Scientist: A proline sits in a short helical stretch of this site, with arginines in the loop just before it. The target is a nucleotidyl transferase domain-containing protein from the Patescibacteria group, and the binder is a 66-residue helical minibinder.

Target: MQAVILAAGKGARLRPLTHEIPKPLINIGGKTLLEHALSALPDSIDEIFIVVNHLREQIIDALGAQWQNIPIRYVIQEPLSGTAGATLLLREHLHGSFLVINSDDLYLKEDLERLISYPRSILVSESETYLEAGAQIKQDRFTGLGPGNFAVCGAYVIGPEFFEVEPVEIFVSSHREYGLPQTLAHLVDKIHITTIKATSWRQVGTYEELETVRQQP

Starting binder: SEYEEFFEETDEFLYKIYKKLKKAFPGNEELINEYEHFYSGYMMLLEKLEKDPEAFREFAKFVRGL

Modelled complex:
């Protein structure tokens, strides 16, 4: 099974650190965020694509051409075009069901093993805060995005039909990108997308979150 | 956009200060950490202003008037 790891973002909320170190290479408990993401990959993953841009030479130099005998291929996203845009770069290389994850979130391997046990799926996490664009769920089926209490965790199992849908444009920091969960939401009437509730999912988006995670690696 | 230009100009300025602090006080981890938090907090303030274009324009006009 192929995996796509999204590592092209600038990590703007962790400036100035992310001016000098790409966010995926920030260390938590003796491993980089990217190494944590790689360690969480299901056992059936046999090919890895890493989508890079910001400080990409450091990522390539740190990780090289393989991880635990699994080949790694790097794809440059330039200009930045969002999470759907990153996935679309791999249209000619991806086949069947494939896993997409963030390089800089902390996933639990058991959660990703459950995710890939379904033909199409999305990882969600219940949030204590109200979300304007959370996951909408009916009887374990992802039905779209809207107000609610389920965060999209940035982990998905998708397939070739994703490339047949026009990607959904979103605004991120006053520029336009193509959003993966927004694009996936346009497929819910055509395919069954199973929701998987994360047992553990931690974001490292701010200095406060980084400090918290470092205290509990 | 005007927001993007202001954001990048601010980031460049704060980063120049950051580099100077690290060179001038390389062993002072407390000072460097305090500046890092200030820098991050200021950039997050700018992110809030992006969501309110009128407030952003007033803030940017004030800052440029200094």
């Amino acid at each position: 099974m192929q995996a796509v790891i999204l590592a092209a973002g600038k990590g703007a909320r962790l400036r100035p650190l992310t001016h000098e170190i790409p966010k995926p290479l920030i260390n938590i408990g003796g491993k980089t965020l990217l190494e944590h993401a790689l360690s969480a990959l299901p056992d059936s993953i046999d090919e890895i694509f890493i989508v890079v841009n910001h400080l990409r030479e450091q990522i390539i130099d740190a990780l090289g051409a393989q991880w635990q005998n699994i080949p790694i291929r790097y794809v440059i996203q330039e200009p930045l075009s969002g999470t759907a845009g990153a996935t679309l770069l791999l249209r000619e290389h991806l086949h069947g069901s494939f896993l997409v994850i963030n390089s800089d979130d902390l996933y639990l391997k058991e959660d990703l093993e459950r995710l890939i046990s379904y033909p199409r799926s999305i990882l969600v996490s219940e949030s204590e805060t109200y979300l304007e664009a959370g996951a909408q769920i009916k009887q374990d089926r992802f039905t779209g995005l809207g107000p609610g209490n389920f965060a999209v965790c940035g982990a998905y199992v998708i397939g070739p039909e994703f490339f047949e849908v026009e990607p959904v444009e979103i605004f991120v920091s006053s520029h336009r990108e193509y959003g993966l969960p927004q694009t996936l939401a346009h497929l819910v009437d055509k395919i069954h997308i199973t929701t998987i509730k994360a047992t553990s999912w931690r974001q490292v988006g701010t200095y406060e979150e980084l400090e918290t995670v470092r205290q509990q690696p | 956009s005007e927001y993007e230009e202001f954001f990048e100009e601010t980031d460049e300025f704060l980063y120049k200060i950051y580099k100077k602090l690290k060179k001038a006080f390389p062993g002072n981890e407390e000072l460097i950490n305090e500046y890092e938090h200030f820098y991050s907090g200021y950039m997050m303030l700018l992110e809030k202003l992006e969501k309110d274009p009128e407030a952003f324009r007033e803030f940017a006009k004030f800052v440029r008037g200094l």

Colleague: That proline is the target's Pro16, near its Arg13, Arg15, His19 and Glu20. Every structure and outcome here comes from prediction, with nothing measured in an assay.

Scientist: What happens with binder substitutions tyrosine 3 to glutamate, tyrosine 18 to alanine and tyrosine 39 to lysine?

Colleague: That is a large predicted loss, with no reliable placement of the binder. Tyr18 and Tyr39 originally cover the target's Pro16, and Tyr39 also meets Arg15 and hydrogen-bonds to His19. Removing those rings probably matters more than changing Tyr3, which has no lasting contact.

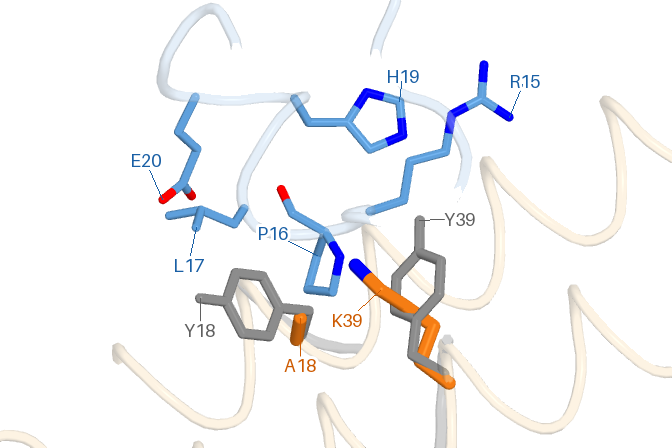
Tyrosine 39 to lysine and tyrosine 18 to alanine, overlaid on the earlier pose near Arg15, Pro16 and His19, with old side chains gray, new ones orange and target residues blue. Dashes in these pictures mark polar contacts in a single prediction; some don't hold up in repeat predictions, and the text doesn't count them.

Scientist: What about tyrosine 35 to phenylalanine and histidine 37 to arginine?

Colleague: This variant ranks better and becomes the working design. The contacts don't clearly explain why: Arg37 drops the histidine's contacts with the target's Tyr207 and Glu211, and position 35 stays off the interface. Elsewhere, the binder's Ser1 and Tyr3 reach the target's Ser174.

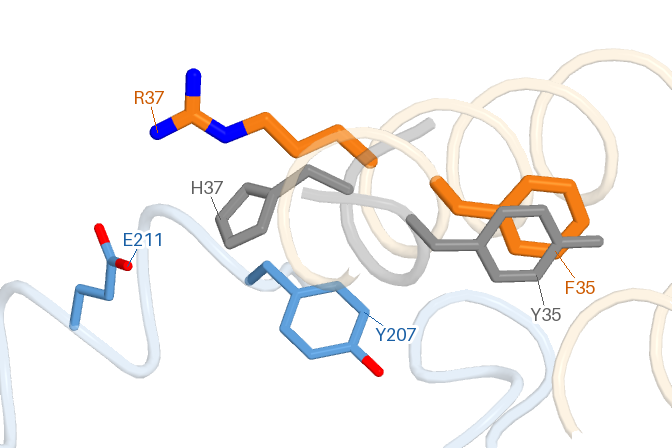
Histidine 37 to arginine and tyrosine 35 to phenylalanine, with the target's Tyr207 and Glu211.

Scientist: And serine 1 to asparagine with glutamate 50 to asparagine?

Colleague: The calculation disfavors the pair. Asn1 still touches the target's Ser174, but Asn50 loses the glutamate's hydrogen bonds to Ser173 and Ser174, which may loosen the hold on that loop.

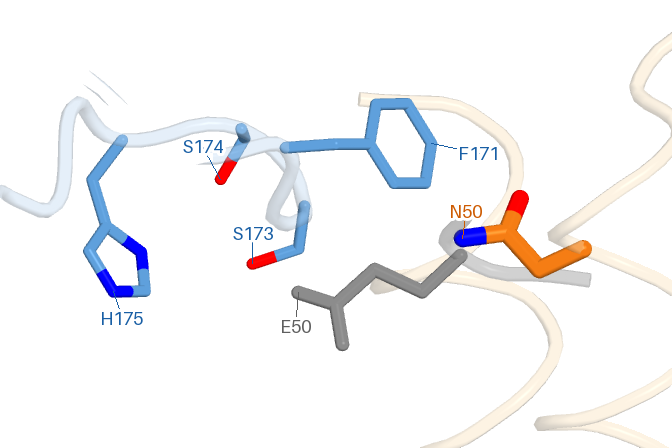
Glutamate 50 to asparagine, with the target's Ser173 and Ser174.

Scientist: Suppose we take aspartate 11 to glutamine, tyrosine 15 to asparagine, tyrosine 18 to methionine and methionine 44 to glutamine?

Colleague: It ranks far worse, and the complex is uncertain. In the working design, Asp11 salt-bridges to the target's Arg15 and hydrogen-bonds to His19, both tyrosines rest on Pro16, and Met44 meets Arg13 and Thr206. A charge and two rings go together, so no single substitution takes the blame.

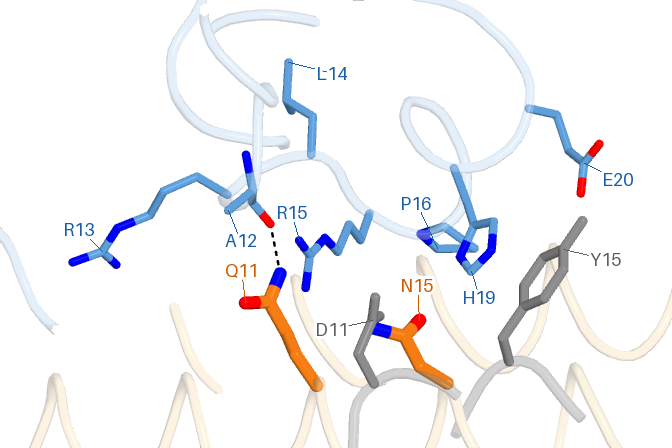
Tyrosine 15 to asparagine and aspartate 11 to glutamine, with the target's Arg15, Pro16, His19 and Glu20.

Scientist: How about serine 1 to asparagine, phenylalanine 7 to glutamate, glutamate 50 to asparagine and alanine 60 to glutamate?

Colleague: This is a predicted gain, and all four carry forward. Neither asparagine holds the target here, and that pair alone ranks worse, which points to the new glutamates. Glu60 makes no steady contact, whereas Glu7 trades the phenylalanine's contact with the target's Ala12 for a salt bridge to Arg15, the likelier cause.

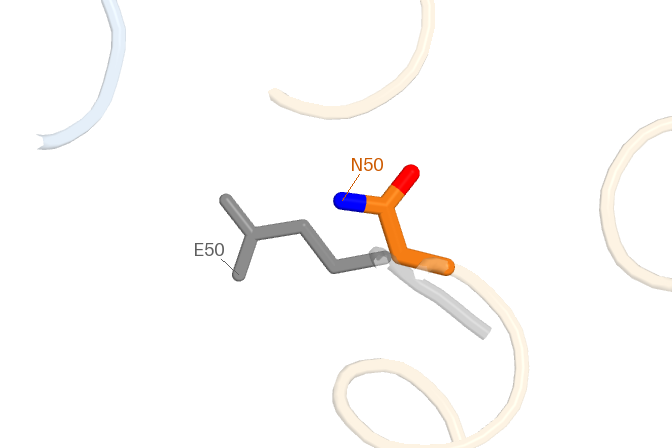
Glutamate 50 to asparagine, with the old binder overlaid on the new pose and no target residue near enough to draw.

Scientist: What of tyrosine 18 to threonine and lysine 22 to tyrosine?

Colleague: The variant underperforms badly in silico. Short Thr18 only grazes the target's Pro16, and Tyr22 cannot replace the lysine's salt bridge to Glu20. That bridge is also absent from the improved Arg37 variant, so the lost ring is the stronger suspect.

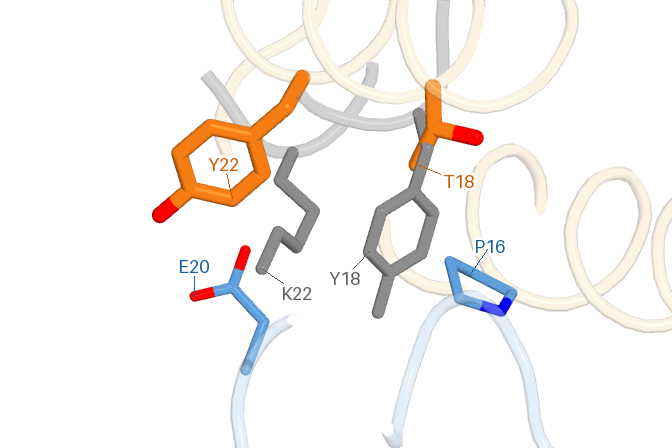
Tyrosine 18 to threonine and lysine 22 to tyrosine, with the target's Pro16 and Glu20.

Scientist: Then glutamate 7 to isoleucine and aspartate 11 to proline?

Colleague: They rank far worse, leaving no trustworthy binding mode. Both carboxylates that pair with the target's Arg15 disappear, and proline, lacking a backbone amide hydrogen, may also distort the first helix.

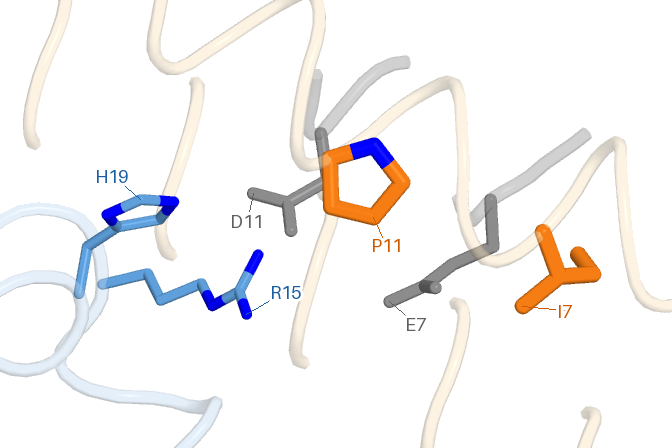
Aspartate 11 to proline and glutamate 7 to isoleucine, with the target's Arg15 and His19.

Scientist: How do tyrosine 15 to leucine, methionine 43 to phenylalanine and valine 63 to leucine fare?

Colleague: They bring a predicted loss. Leu15 keeps the target's His19 but gives up Pro16 and the hydrogen bond to Glu20, plausibly for want of the tyrosine's reach and hydroxyl. Phe43 adds the target's Ala12 to its Arg15 contact, and Leu63 stays off the interface.

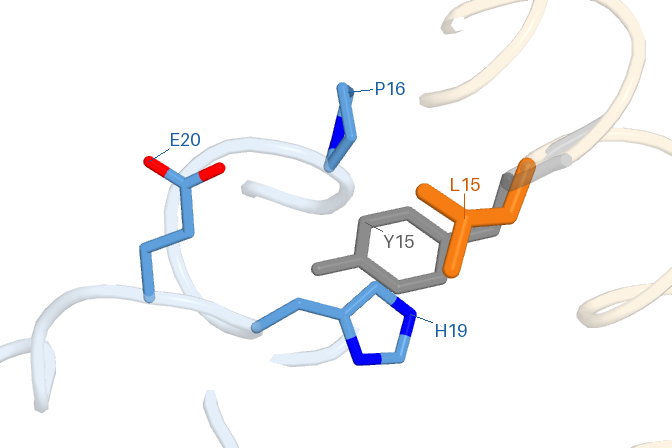
Tyrosine 15 to leucine, with the target's Pro16, His19 and Glu20.

Scientist: And glutamate 4 to arginine with glutamate 36 to arginine?

Colleague: The ranking is essentially unchanged, so the working design stays. Arg4 loses the glutamate's hydrogen bonds to the target's Ser174, while Arg36 still lies against Pro16 and Tyr207. Position 36 may depend more on its carbon chain than its charge.

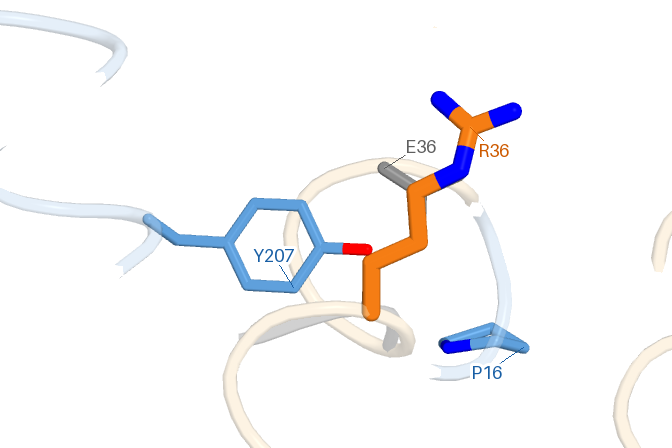
Glutamate 36 to arginine, with the target's Pro16 and Tyr207.

Scientist: What about tyrosine 15 to tryptophan, tyrosine 18 to histidine and glutamate 36 to leucine?

Colleague: The calculation strongly disfavors them and cannot place the binder with confidence. All three original residues touch the target's Pro16. Positions 15 and 18 remain aromatic, so ring size and shape may matter, though Leu36 could be responsible instead.

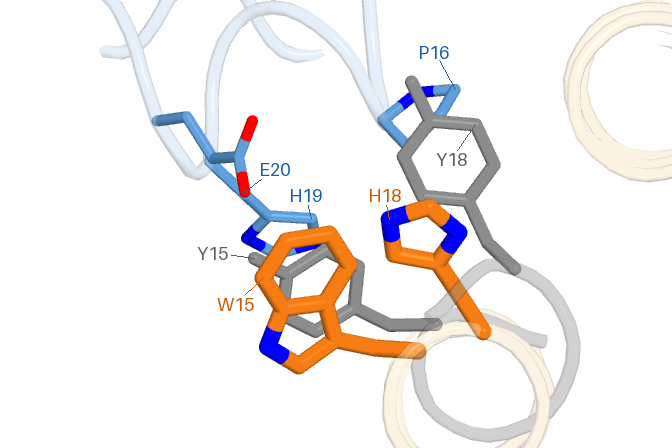
Tyrosine 15 to tryptophan and tyrosine 18 to histidine, with the target's Pro16, His19 and Glu20.

Scientist: And lysine 22 to arginine with tyrosine 39 to proline?

Colleague: A large predicted loss follows, without a dependable pose. Arginine keeps the charge that pairs with the target's Glu20, so Pro39 is the likelier problem: it removes a ring from Arg15 and Pro16 and may kink the second helix.

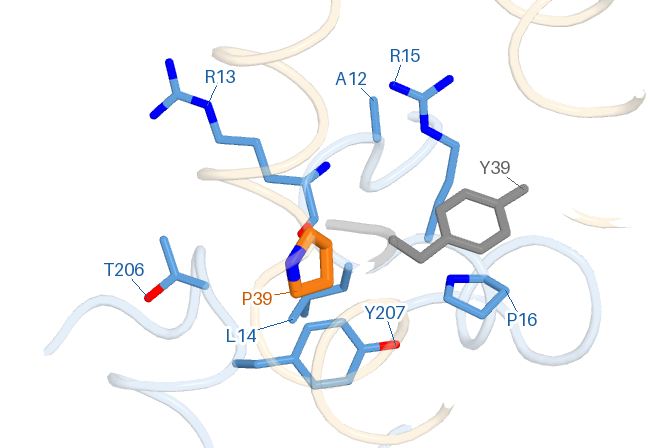
Tyrosine 39 to proline, overlaid on the earlier pose near the target's Arg15 and Pro16.

Scientist: Take tyrosine 15 to glutamine, tyrosine 18 to tryptophan, serine 40 to tryptophan and glutamate 47 to aspartate. What happens?

Colleague: That ranks far worse, with the docking unresolved. Besides the tyrosines, it changes Ser40, which hydrogen-bonds to the backbone of the target's Arg13 and touches Tyr207, where tryptophan may not fit. Asp47 might also fall short of the glutamate's salt bridge to Arg13.

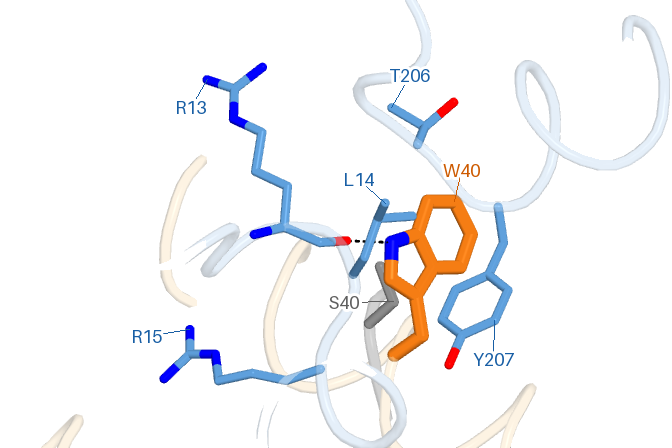
Serine 40 to tryptophan, with the target's Arg13 and Tyr207.

Scientist: What do aspartate 11 to histidine and glutamate 36 to tyrosine do?

Colleague: They underperform heavily in silico, and no convincing complex emerges. Histidine lacks the aspartate's negative charge for the target's Arg15, and Tyr36 may crowd Pro16 and Tyr207. Either could account for it.

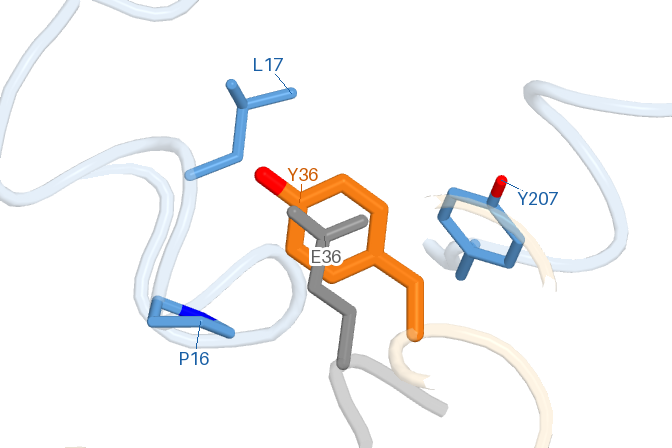
Glutamate 36 to tyrosine, with the target's Pro16 and Tyr207.

Scientist: How about tyrosine 3 to phenylalanine, glutamate 8 to lysine and glutamate 36 to lysine?

Colleague: The calculation favors this variant, making it the working design. Phe3 settles on the target's Ser173 and Ser174, where the tyrosine has no stable contact, and the binder's Asn1 hydrogen-bonds to their backbone. Lys36 keeps Pro16 and Tyr207, and Lys8 stays clear. The loop contacts may explain the gain, which comes despite losing Lys22's salt bridge.

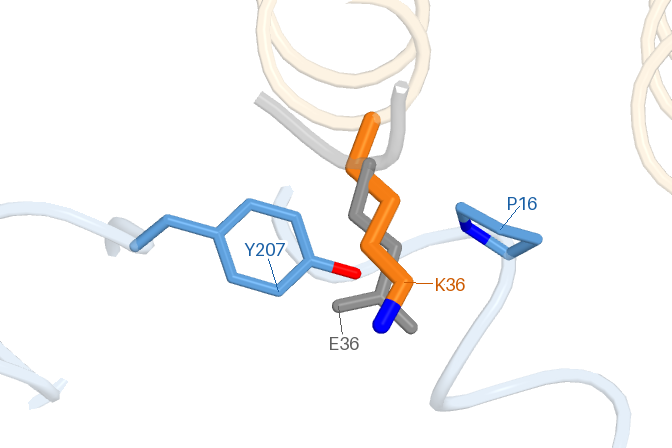
Glutamate 36 to lysine, with the target's Pro16 and Tyr207.

Scientist: And glutamate 4 to leucine with glutamate 34 to lysine?

Colleague: This outperforms the working design in silico and replaces it. Leu4 touches the target's Ser174 as the glutamate does, and Lys34 has no steady contact, but the binder's Arg37 gains a salt bridge to the target's Glu208. Less negative charge nearby might help, though neither substitution is isolated.

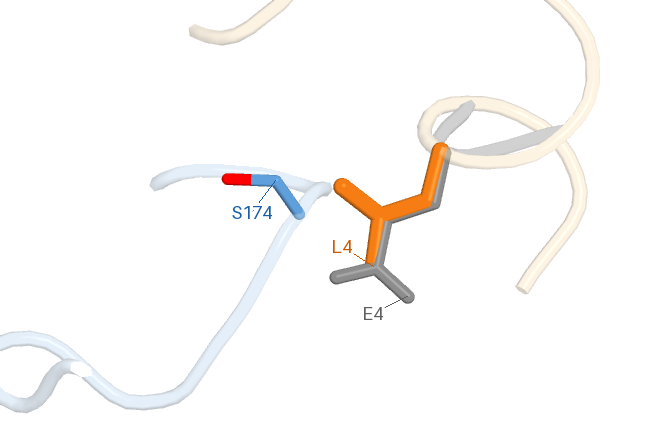
Glutamate 4 to leucine, with the target's Ser174.

Scientist: Which design ranks best overall?

Colleague: That one, far above the start, with a confidently predicted interface: NEFLEFEKETDEFLYKIYKKLKKAFPGNEELINKFKRFYSGYMMLLEKLNKDPEAFREFEKFVRGL

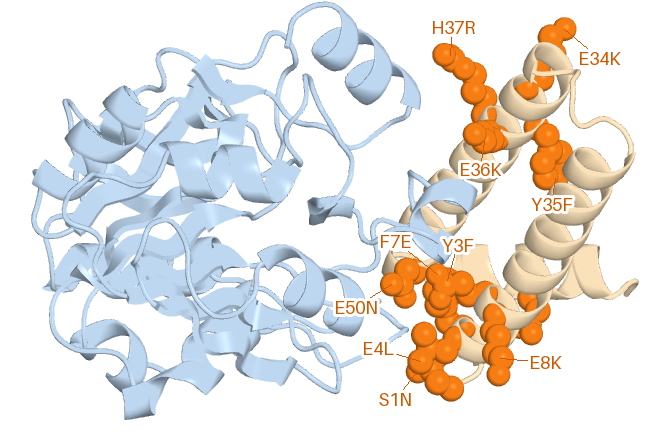
The final complex, with the target pale blue, the binder pale orange and side chains differing from the start as orange spheres.

Scientist: So what does this target want from a binder?

Colleague: The predictions favor tyrosines at binder positions 15, 18 and 39 around the target's Pro16, with hydrogen bonds to His19 and Glu20. They favor carboxylates at 7 and 11 for Arg15 and at 47 for Arg13, a small serine at 40, and a long, flexible side chain at 36 against Pro16 and Tyr207.

At the edges, the best model pairs the binder's Arg37 with the target's Glu208 and Glu211. The binder's Asn1, Phe3, Leu4 and Asn50 meet the Ser173 and Ser174 loop, though those contacts shift between models.

The calculations argue against replacing the three tyrosines or Asp11, putting proline inside the helices, or placing bulky rings at 36 or 40. Since every variant combines substitutions, each preference for a single position remains an inference.